# A helical minibinder on the strands and loops of a PilZ domain

The surface under this binder is a patch of beta strands, largely nonpolar, bordered by polar loops. It belongs to a PilZ domain-containing protein from Gammaproteobacteria. Structures and outcomes here are all computed, so every statement about binding is a prediction from a modelled interface.

Target: MKDQRQFLRKALHCTVSIFDENQKSVGVMADYSDTGIMIASYQAIAVNQTFHFSMIDLPGNSGTKRSGRIEVQSAWCDKINTTQFGTGFRLLKADDSAKQMFQSYDAAQ

Starting binder, 63 residues: SALAELFAEKRRKLEKNPKLVEEISEEFKKIAEEAEGLSEEDKEAIAEMDQYLFRLTRALEAQ

The predicted pose of the binder on its target:
Amino acid sequence: MKDQRQFLRKALHCTVSIFDENQKSVGVMADYSDTGIMIASYQAIAVNQTFHFSMIDLPGNSGTKRSGRIEVQSAWCDKINTTQFGTGFRLLKADDSAKQMFQSYDAAQ
Amino acid sequence: SALAELFAEKRRKLEKNPKLVEEISEEFKKIAEEAEGLSEEDKEAIAEMDQYLFRLTRALEAQ
Repeated sequence: MKDQRQFLRKALHCTVSIFDENQKSVGVMADYSDTGIMIASYQAIAVNQTFHFSMIDLPGNSGTKRSGRIEVQSAWCDKINTTQFGTGFRLLKADDSAKQMFQSYDAAQ
Repeated sequence: SALAELFAEKRRKLEKNPKLVEEISEEFKKIAEEAEGLSEEDKEAIAEMDQYLFRLTRALEAQ
């Protein structure tokens, strides 16, 4: 059972970072889920609140830099490791760029 | 950018001593929270460091 490092590298190969309305870093989008998206952050995020985030994808591994805007509502927040919290969000709205980014991540899987 | 160089130095330290990940994650958190007027290059540096720390933290916990 030694493939956990390979899984993490593959899962995070396309870096997606989350910034708030003030251009401050919130964290990284770690996964899609039935409740929307999960963001890993260094601060707990209050649940049952609405947020407007920018998603920023790096030009890094093989793609062009992309960005999109989303409106989300936090549904749960739990500590996921010693330094980070995971927060699950329902996706309320996404602009066209964000929709294209989500679609591209599904296709790459 | 000055942030990109700072984070590259921190990543090199982590390659040599991964046990510093918690301390460096706290330093990163403060830098990211306090940053104002970020250029696009600075935002990219923050995103790269954020992803690196996330991956490293998950890998260390899987051991």

The binder's helix 3 lies across the strands, while helix 2 meets the loops around the target's Lys24, Tyr42 and Thr83. Each trial swaps binder residues in the working design, the best so far, and its swaps are kept only if it ranks higher.

## Helix 3 and the neighbouring loop

Trial 1, Glu40→Tyr/Asp50→Gly/Glu61→Gly, is predicted to impair binding. The original residues form a salt bridge with the target's Lys65, pack against Gly27 and Val28, and hydrogen-bond to the Thr82 backbone, respectively. The variant cannot be placed reliably, perhaps partly because glycines loosen a helix.

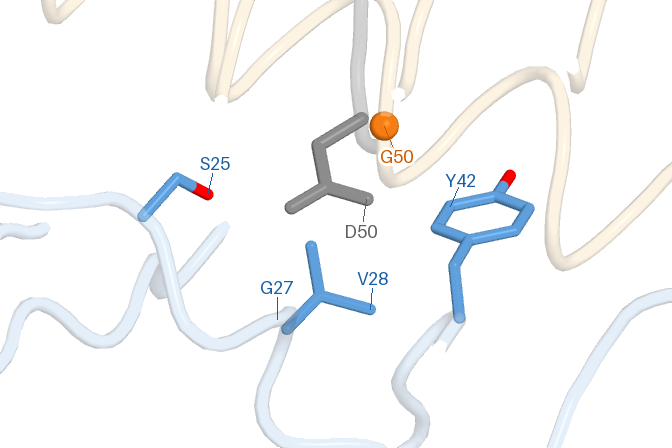
Asp50→Gly near the target's Ser25, Gly27, Val28 and Tyr42, with the old side chain gray, the new one orange and target residues blue. In every panel, a dashed line is a polar contact in that particular model; the description keeps to bonds found in a majority of the models.

With Glu48→Arg in trial 2, predicted binding is essentially unchanged. Either side chain rests on the target's Leu58, suggesting that charge matters little here. Binder Arg55 gains a hydrogen bond to the target's Thr15, but we keep the starting design.

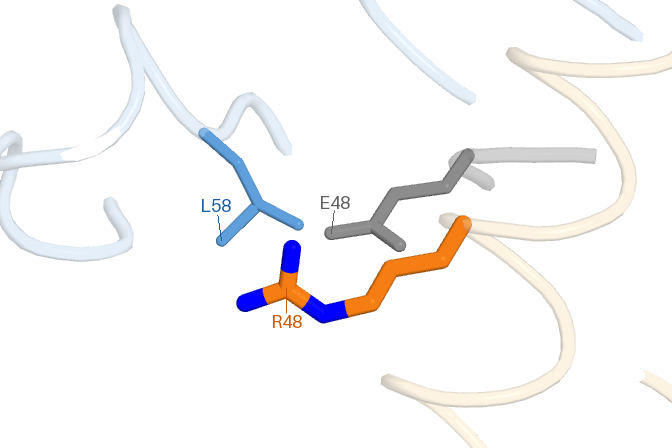
Glu48→Arg beside the target's Leu58.

Trial 3, Ala35→Asp/Lys43→Ile/Glu44→Tyr/Asp50→Pro, ranks lower. The swaps remove side chains that hydrogen-bond to the target's Gln23 and pair with its Lys65, and no dependable pose emerges. Proline within helix 3 is a plausible culprit, though it is not tested alone.

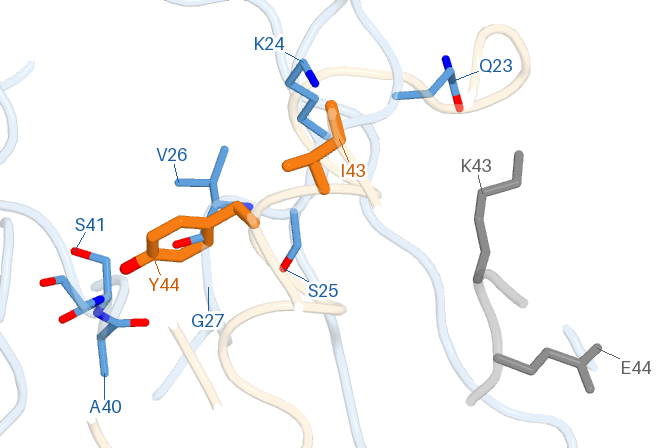
Glu44→Tyr and Lys43→Ile, laid onto the earlier pose, with the target's Gln23 to Gly27 and Ala40 to Tyr42.

Trial 4 brings Ala32→Glu/Glu36→Phe/Met49→Phe, and the modelled interface improves greatly. Ala32 only grazes the target's Lys24 and Ser25, whereas Glu32 makes a backbone hydrogen bond to Lys24 and both packs against and hydrogen-bonds to Ser25. Neither phenylalanine holds a lasting contact, and a little packing is lost elsewhere. The new bonds may explain the gain, but credit belongs to the trio, which enters the working design.

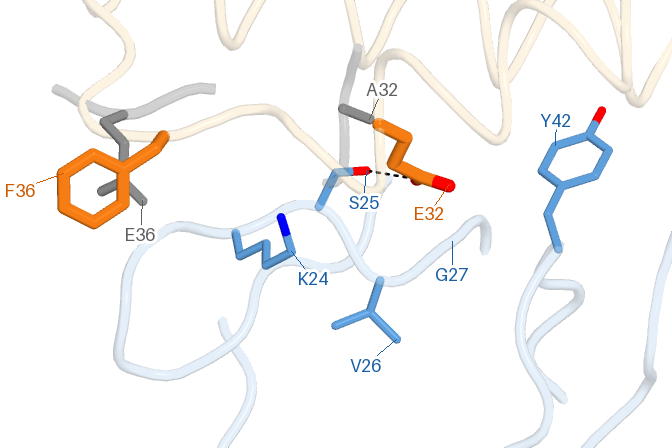
Ala32→Glu and Glu36→Phe with the target's Lys24 to Gly27 and Tyr42.

## The strand face and its rim

Phe54→Arg, trial 5, gives a far poorer predicted binder. Phenylalanine sits on the target's Val28, Ala30 and Ala40, while the arginine variant finds no trustworthy placement. This nonpolar patch probably offers a charge little compensation for leaving water.

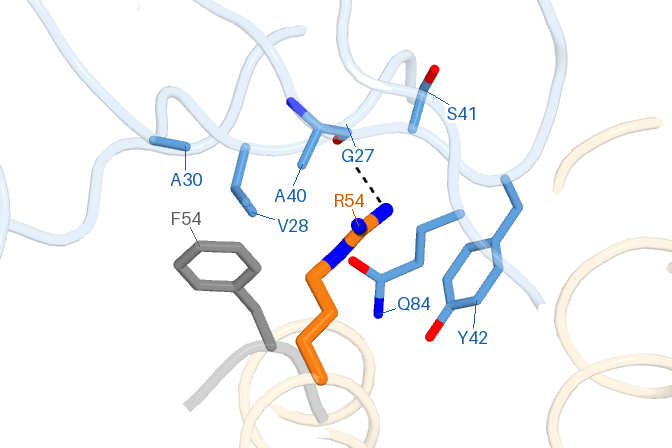
Phe54→Arg among the target's Val28, Ala30, Ala40 and their neighbours.

In trial 6, Glu33→Arg/Glu44→Val/Glu61→Gln/Ala62→Phe, predicted binding is much weaker. Position 33 loses its hydrogen bond to the target's Gln43, and Val44 keeps Leu58 but gives up the Lys65 salt bridge. A new bond from Gln61 to the target's Ile80 backbone apparently cannot compensate, and Phe62 stays clear of the interface.

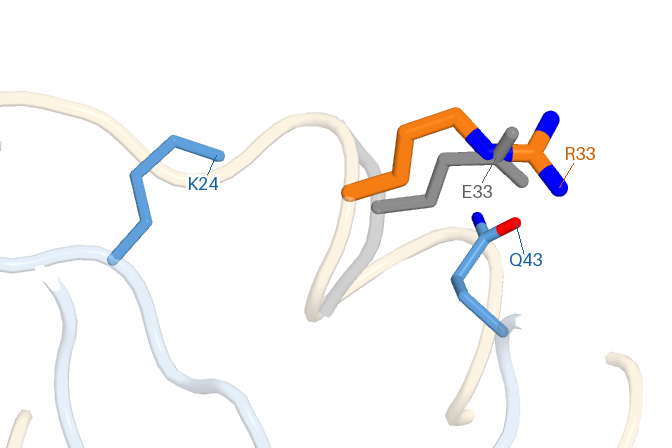
Glu33→Arg with the target's Lys24 and Gln43.

Trial 7, Glu32→Phe/Ala59→Lys/Ala62→Asn, ranks far lower. Of the replaced residues, only Glu32 holds the target steadily, so losing its hydrogen bond to the target's Ser25 is a reasonable suspicion. The variant's pose is too uncertain to tell.

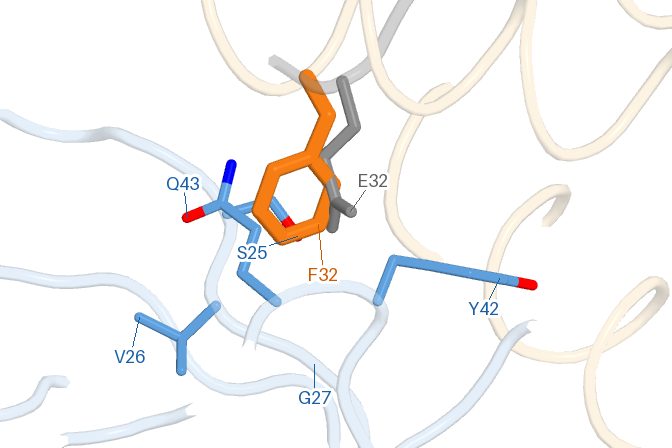
Glu32→Phe near the target's Ser25 to Gly27, Tyr42 and Gln43.

With Phe28→Met in trial 8, the modelled interface deteriorates sharply. Both side chains meet the target's Tyr42, but binder Ser25 loses that ring as Glu32 gains it, Ala35 loses its backbone bond to Lys24, and Asp50 leaves Val28. The rigid phenylalanine may help hold its neighbours in place.

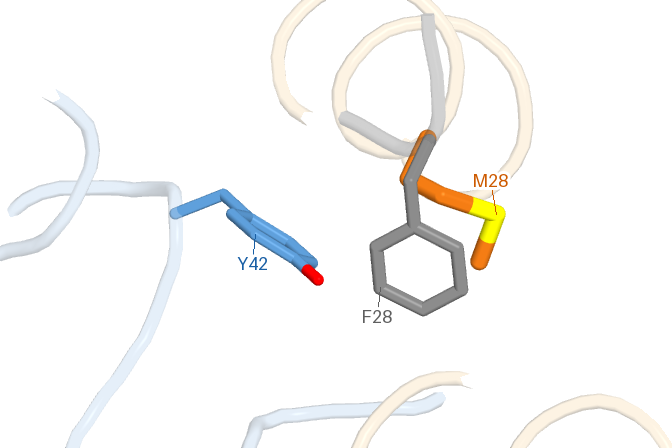
Phe28→Met against the target's Tyr42.

Trial 9, Phe54→Met, is predicted to impair binding severely. Methionine keeps the target's Val28 and Ala40 but misses Ala30. Being nonpolar seems insufficient: a flexible chain covers this patch less fully than a ring.

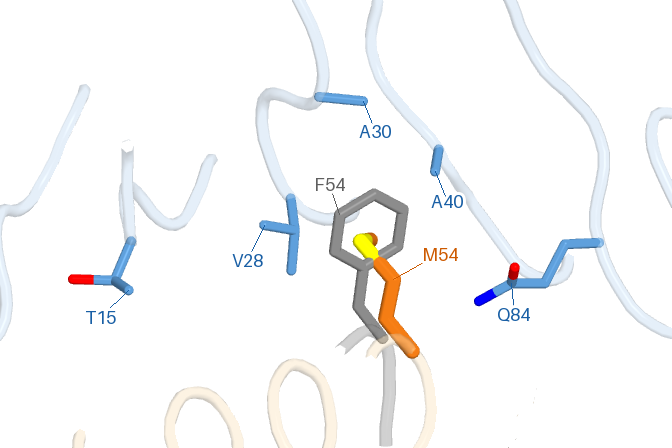
Phe54→Met with the target's Thr15, Val28, Ala30, Ala40 and Gln84.

Trial 10, Phe54→Trp, yields a better predicted binder. Tryptophan retains the target's Val28, Ala30 and Ala40 and extends to Ile80 and Gln84. Alongside arginine and methionine, this suggests that the site rewards a broad aromatic surface. Trp54 joins the working design.

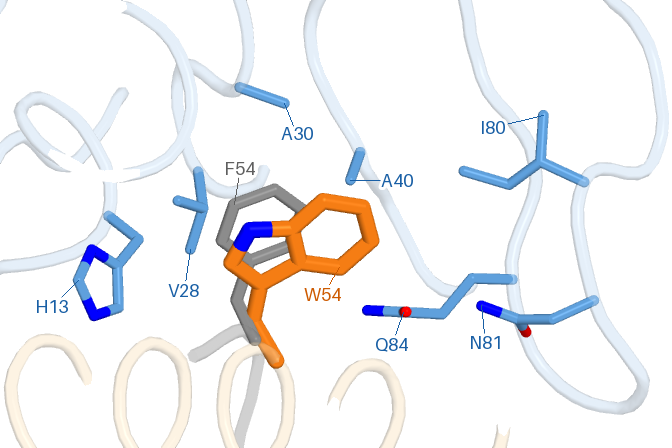
Phe54→Trp with the target's Val28, Ala30, Ala40, Ile80, Gln84 and nearby residues.

Lys29→Tyr, trial 11, ranks lower. Lysine packs against the target's Tyr42, and tyrosine keeps that contact while adding Gln43. The contacts do not explain the decline, a reminder that touching more is no guarantee.

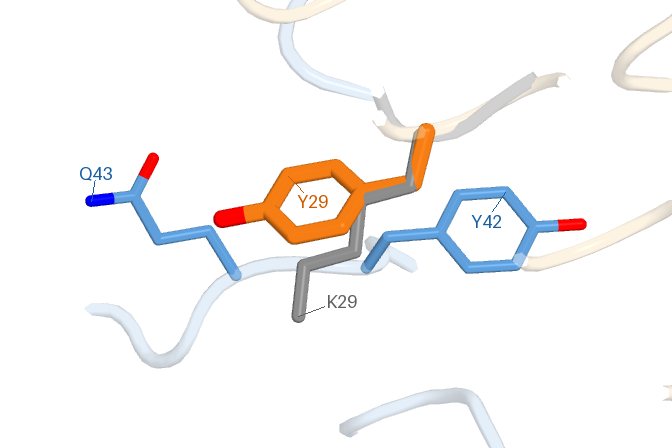
Lys29→Tyr beside the target's Tyr42 and Gln43.

## The flanks of the interface

For trial 12, Glu40→Pro/Gln51→Arg/Glu61→Arg, predicted binding is far weaker. The salt bridge to the target's Lys65 and the packing on Thr15 disappear, and none of the new residues settles against the target. The binder shifts, and even the unchanged Glu32 lets go of the target's Lys24 and Ser25.

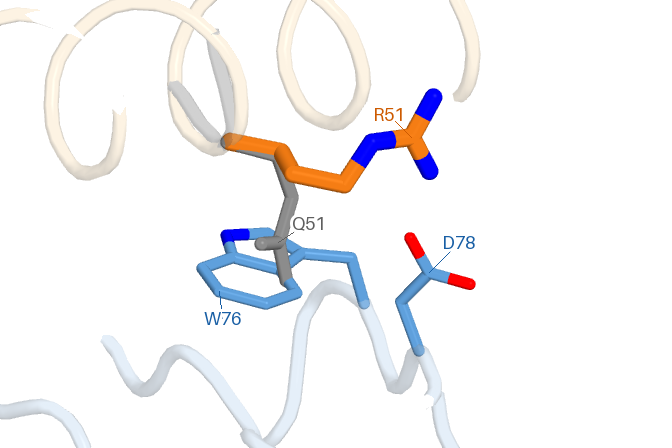
Gln51→Arg, with the old binder laid onto the new pose, near the target's Trp76 and Asp78.

Trial 13, Lys43→Arg/Gln51→Ala/Trp54→Arg/Arg55→Asn, produces a much poorer predicted binder. Arg54 hydrogen-bonds to the target's Gln84 and the Ala40 backbone, but abandons Ala30 and Ile80. Position 43 loses its bond to Gln23, and the pose moves. The result echoes arginine alone at 54, although the other swaps may contribute.

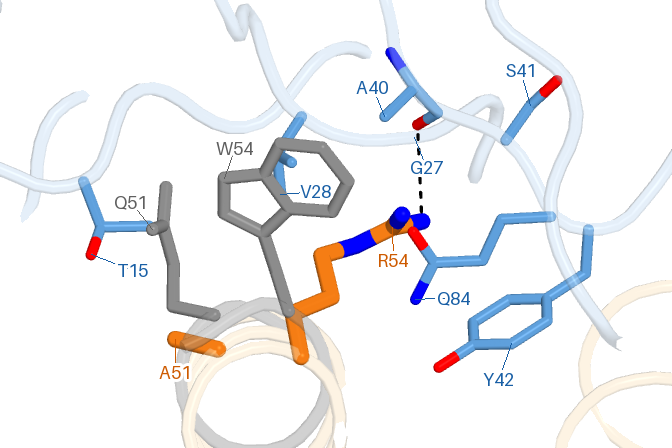
Trp54→Arg and Gln51→Ala with the target's Thr15, Val28, Ala40, Gln84 and their neighbours.

Trial 14, Glu26→Lys/Glu34→Phe/Glu48→Gln/Glu61→Ala, is predicted to impair binding. All these glutamates only brush the target. Gln48 sits more firmly on the target's Leu58, but Ala61 falls out of reach and binder Ala35 loses its backbone bond to Lys24. That loss or the changed charge might be responsible.

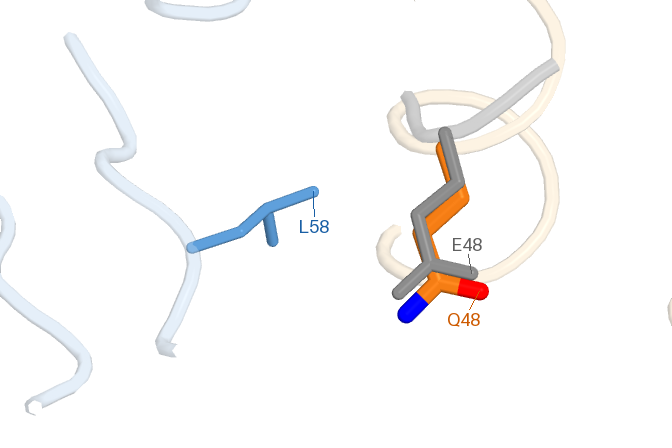
Glu48→Gln beside the target's Leu58.

## The loop from Asn22 to Ser25 and its surroundings

With trial 15, Glu32→Phe/Glu33→Tyr/Glu34→Val, the modelled interface deteriorates badly. Phe32 spreads over the target's Ser25 to Gly27 and Tyr42, while Tyr33 packs against Tyr42 and Gln43 and bonds to their backbone. However, binder positions 32, 33 and 35 all lose their backbone hydrogen bonds to Lys24. Extra aromatic packing seems a poor trade for that network.

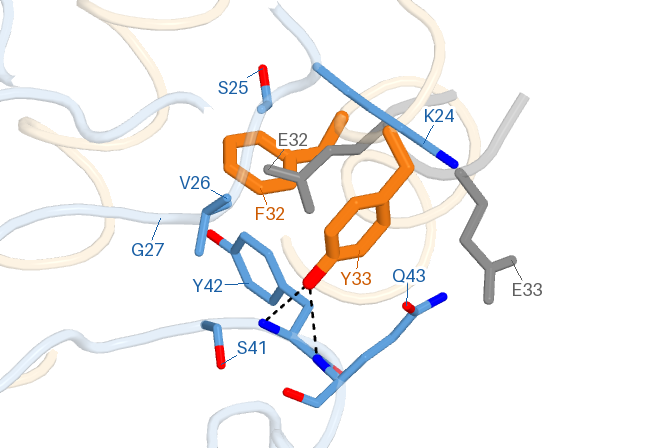
Glu32→Phe and Glu33→Tyr with the target's Lys24 to Gly27 and Ser41 to Gln43.

In trial 16, Lys43→Met/Ile46→Phe/Asp50→Asn/Gln51→Ala, predicted binding is stronger. Met43 keeps the target's Phe19 and trades a hydrogen bond to Gln23 for packing. Phe46 lies against the target's Phe19 and Ser25, where isoleucine merely skims Ser25. Asn50 and Ala51 preserve contact with Val28 and Thr15. Binder Gly37 and Leu38 also gain backbone-to-backbone hydrogen bonds with Asn22 and Gln23. Nonpolar packing around Phe19 may help seat that loop, but no swap is isolated, and all are carried forward.

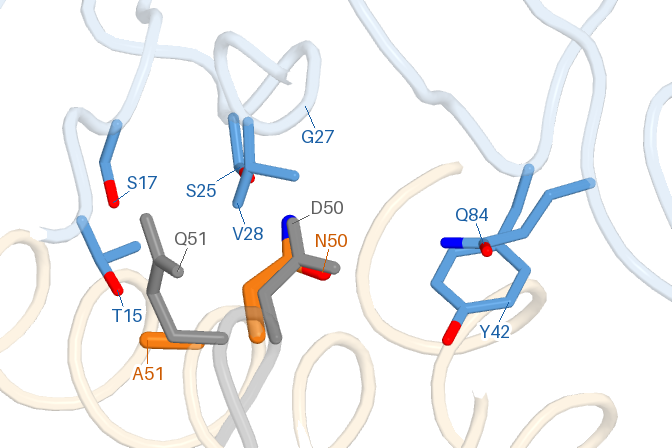
Gln51→Ala and Asp50→Asn with the target's Thr15, Ser17, Val28 and surrounding residues.

Trial 17, Ala8→Ser/Glu9→Tyr/Glu32→Gln/Met43→Arg, ranks much lower. Positions 8 and 9 lie away from the interface. Gln32 keeps the target's Ser25, and Arg43 adds packing on Ile56 and a bond to Gln23. Yet the backbone bonds from binder positions 32 and 35 to Lys24, and from Leu38 to Gln23, vanish, which may be the greater cost.

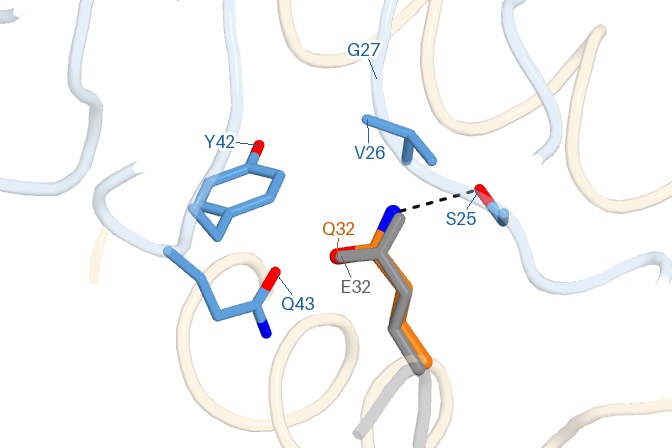
Glu32→Gln near the target's Ser25 to Gly27, Tyr42 and Gln43.

Trial 18, Glu26→Arg/Glu33→Ile/Leu38→Ala/Glu61→Met, is a far poorer predicted binder. It removes side chains that hydrogen-bond to the target's Gln43 and Asn81 and pack against Gln23. The variant's position is unresolved, so we cannot say which loss matters most.

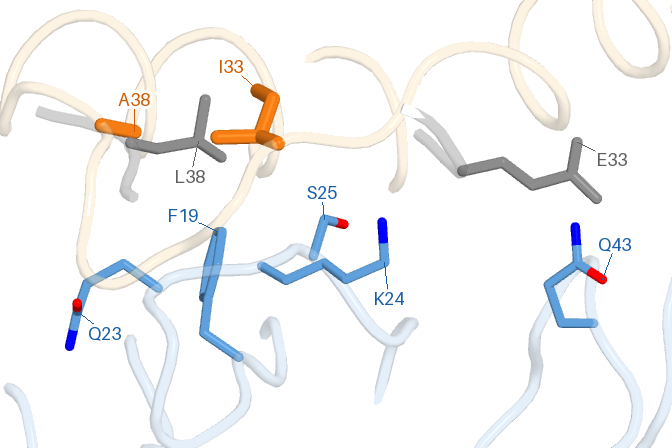
Glu33→Ile and Leu38→Ala, laid onto the earlier pose, with the target's Phe19, Gln23 to Ser25 and Gln43.

## What this surface asks of a binder

The best design overall comes from trial 16 and includes the swaps of trials 4 and 10. It ranks far higher than the start, and its interface is modelled with confidence.

Final binder: SALAELFAEKRRKLEKNPKLVEEISEEFKKIEEEAFGLSEEDMEAFAEFNAYLWRLTRALEAQ

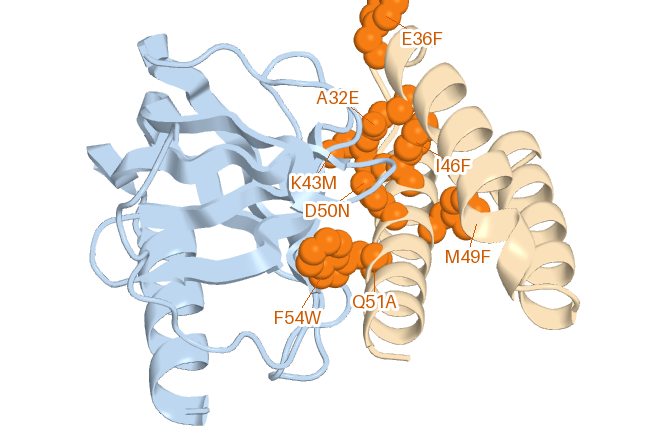
The final complex, target pale blue and binder pale orange, with side chains that differ from the start as orange spheres.

The predictions favor aromatic anchors, and single swaps support two: tryptophan at binder position 54, covering the target's Val28, Ala30, Ala40, Ile80 and Gln84, and phenylalanine at 28, against Tyr42. Grouped swaps suggest nonpolar Met43 and Phe46 around the target's Phe19, with Asn50 and a small Ala51 over the strands.

At the rim, again on grouped evidence, they favor glutamates at 32 and 33 facing the target's Ser25 and Gln43, acidic residues at 40 and 44 facing Lys65, and a binder loop whose backbone can bond to Asn22, Gln23 and Lys24. They disfavor methionine at either anchor, arginine at 54, tyrosine at 29 and, less certainly, glycine or proline within helix 3 and added bulk that costs the loop its hydrogen bonds.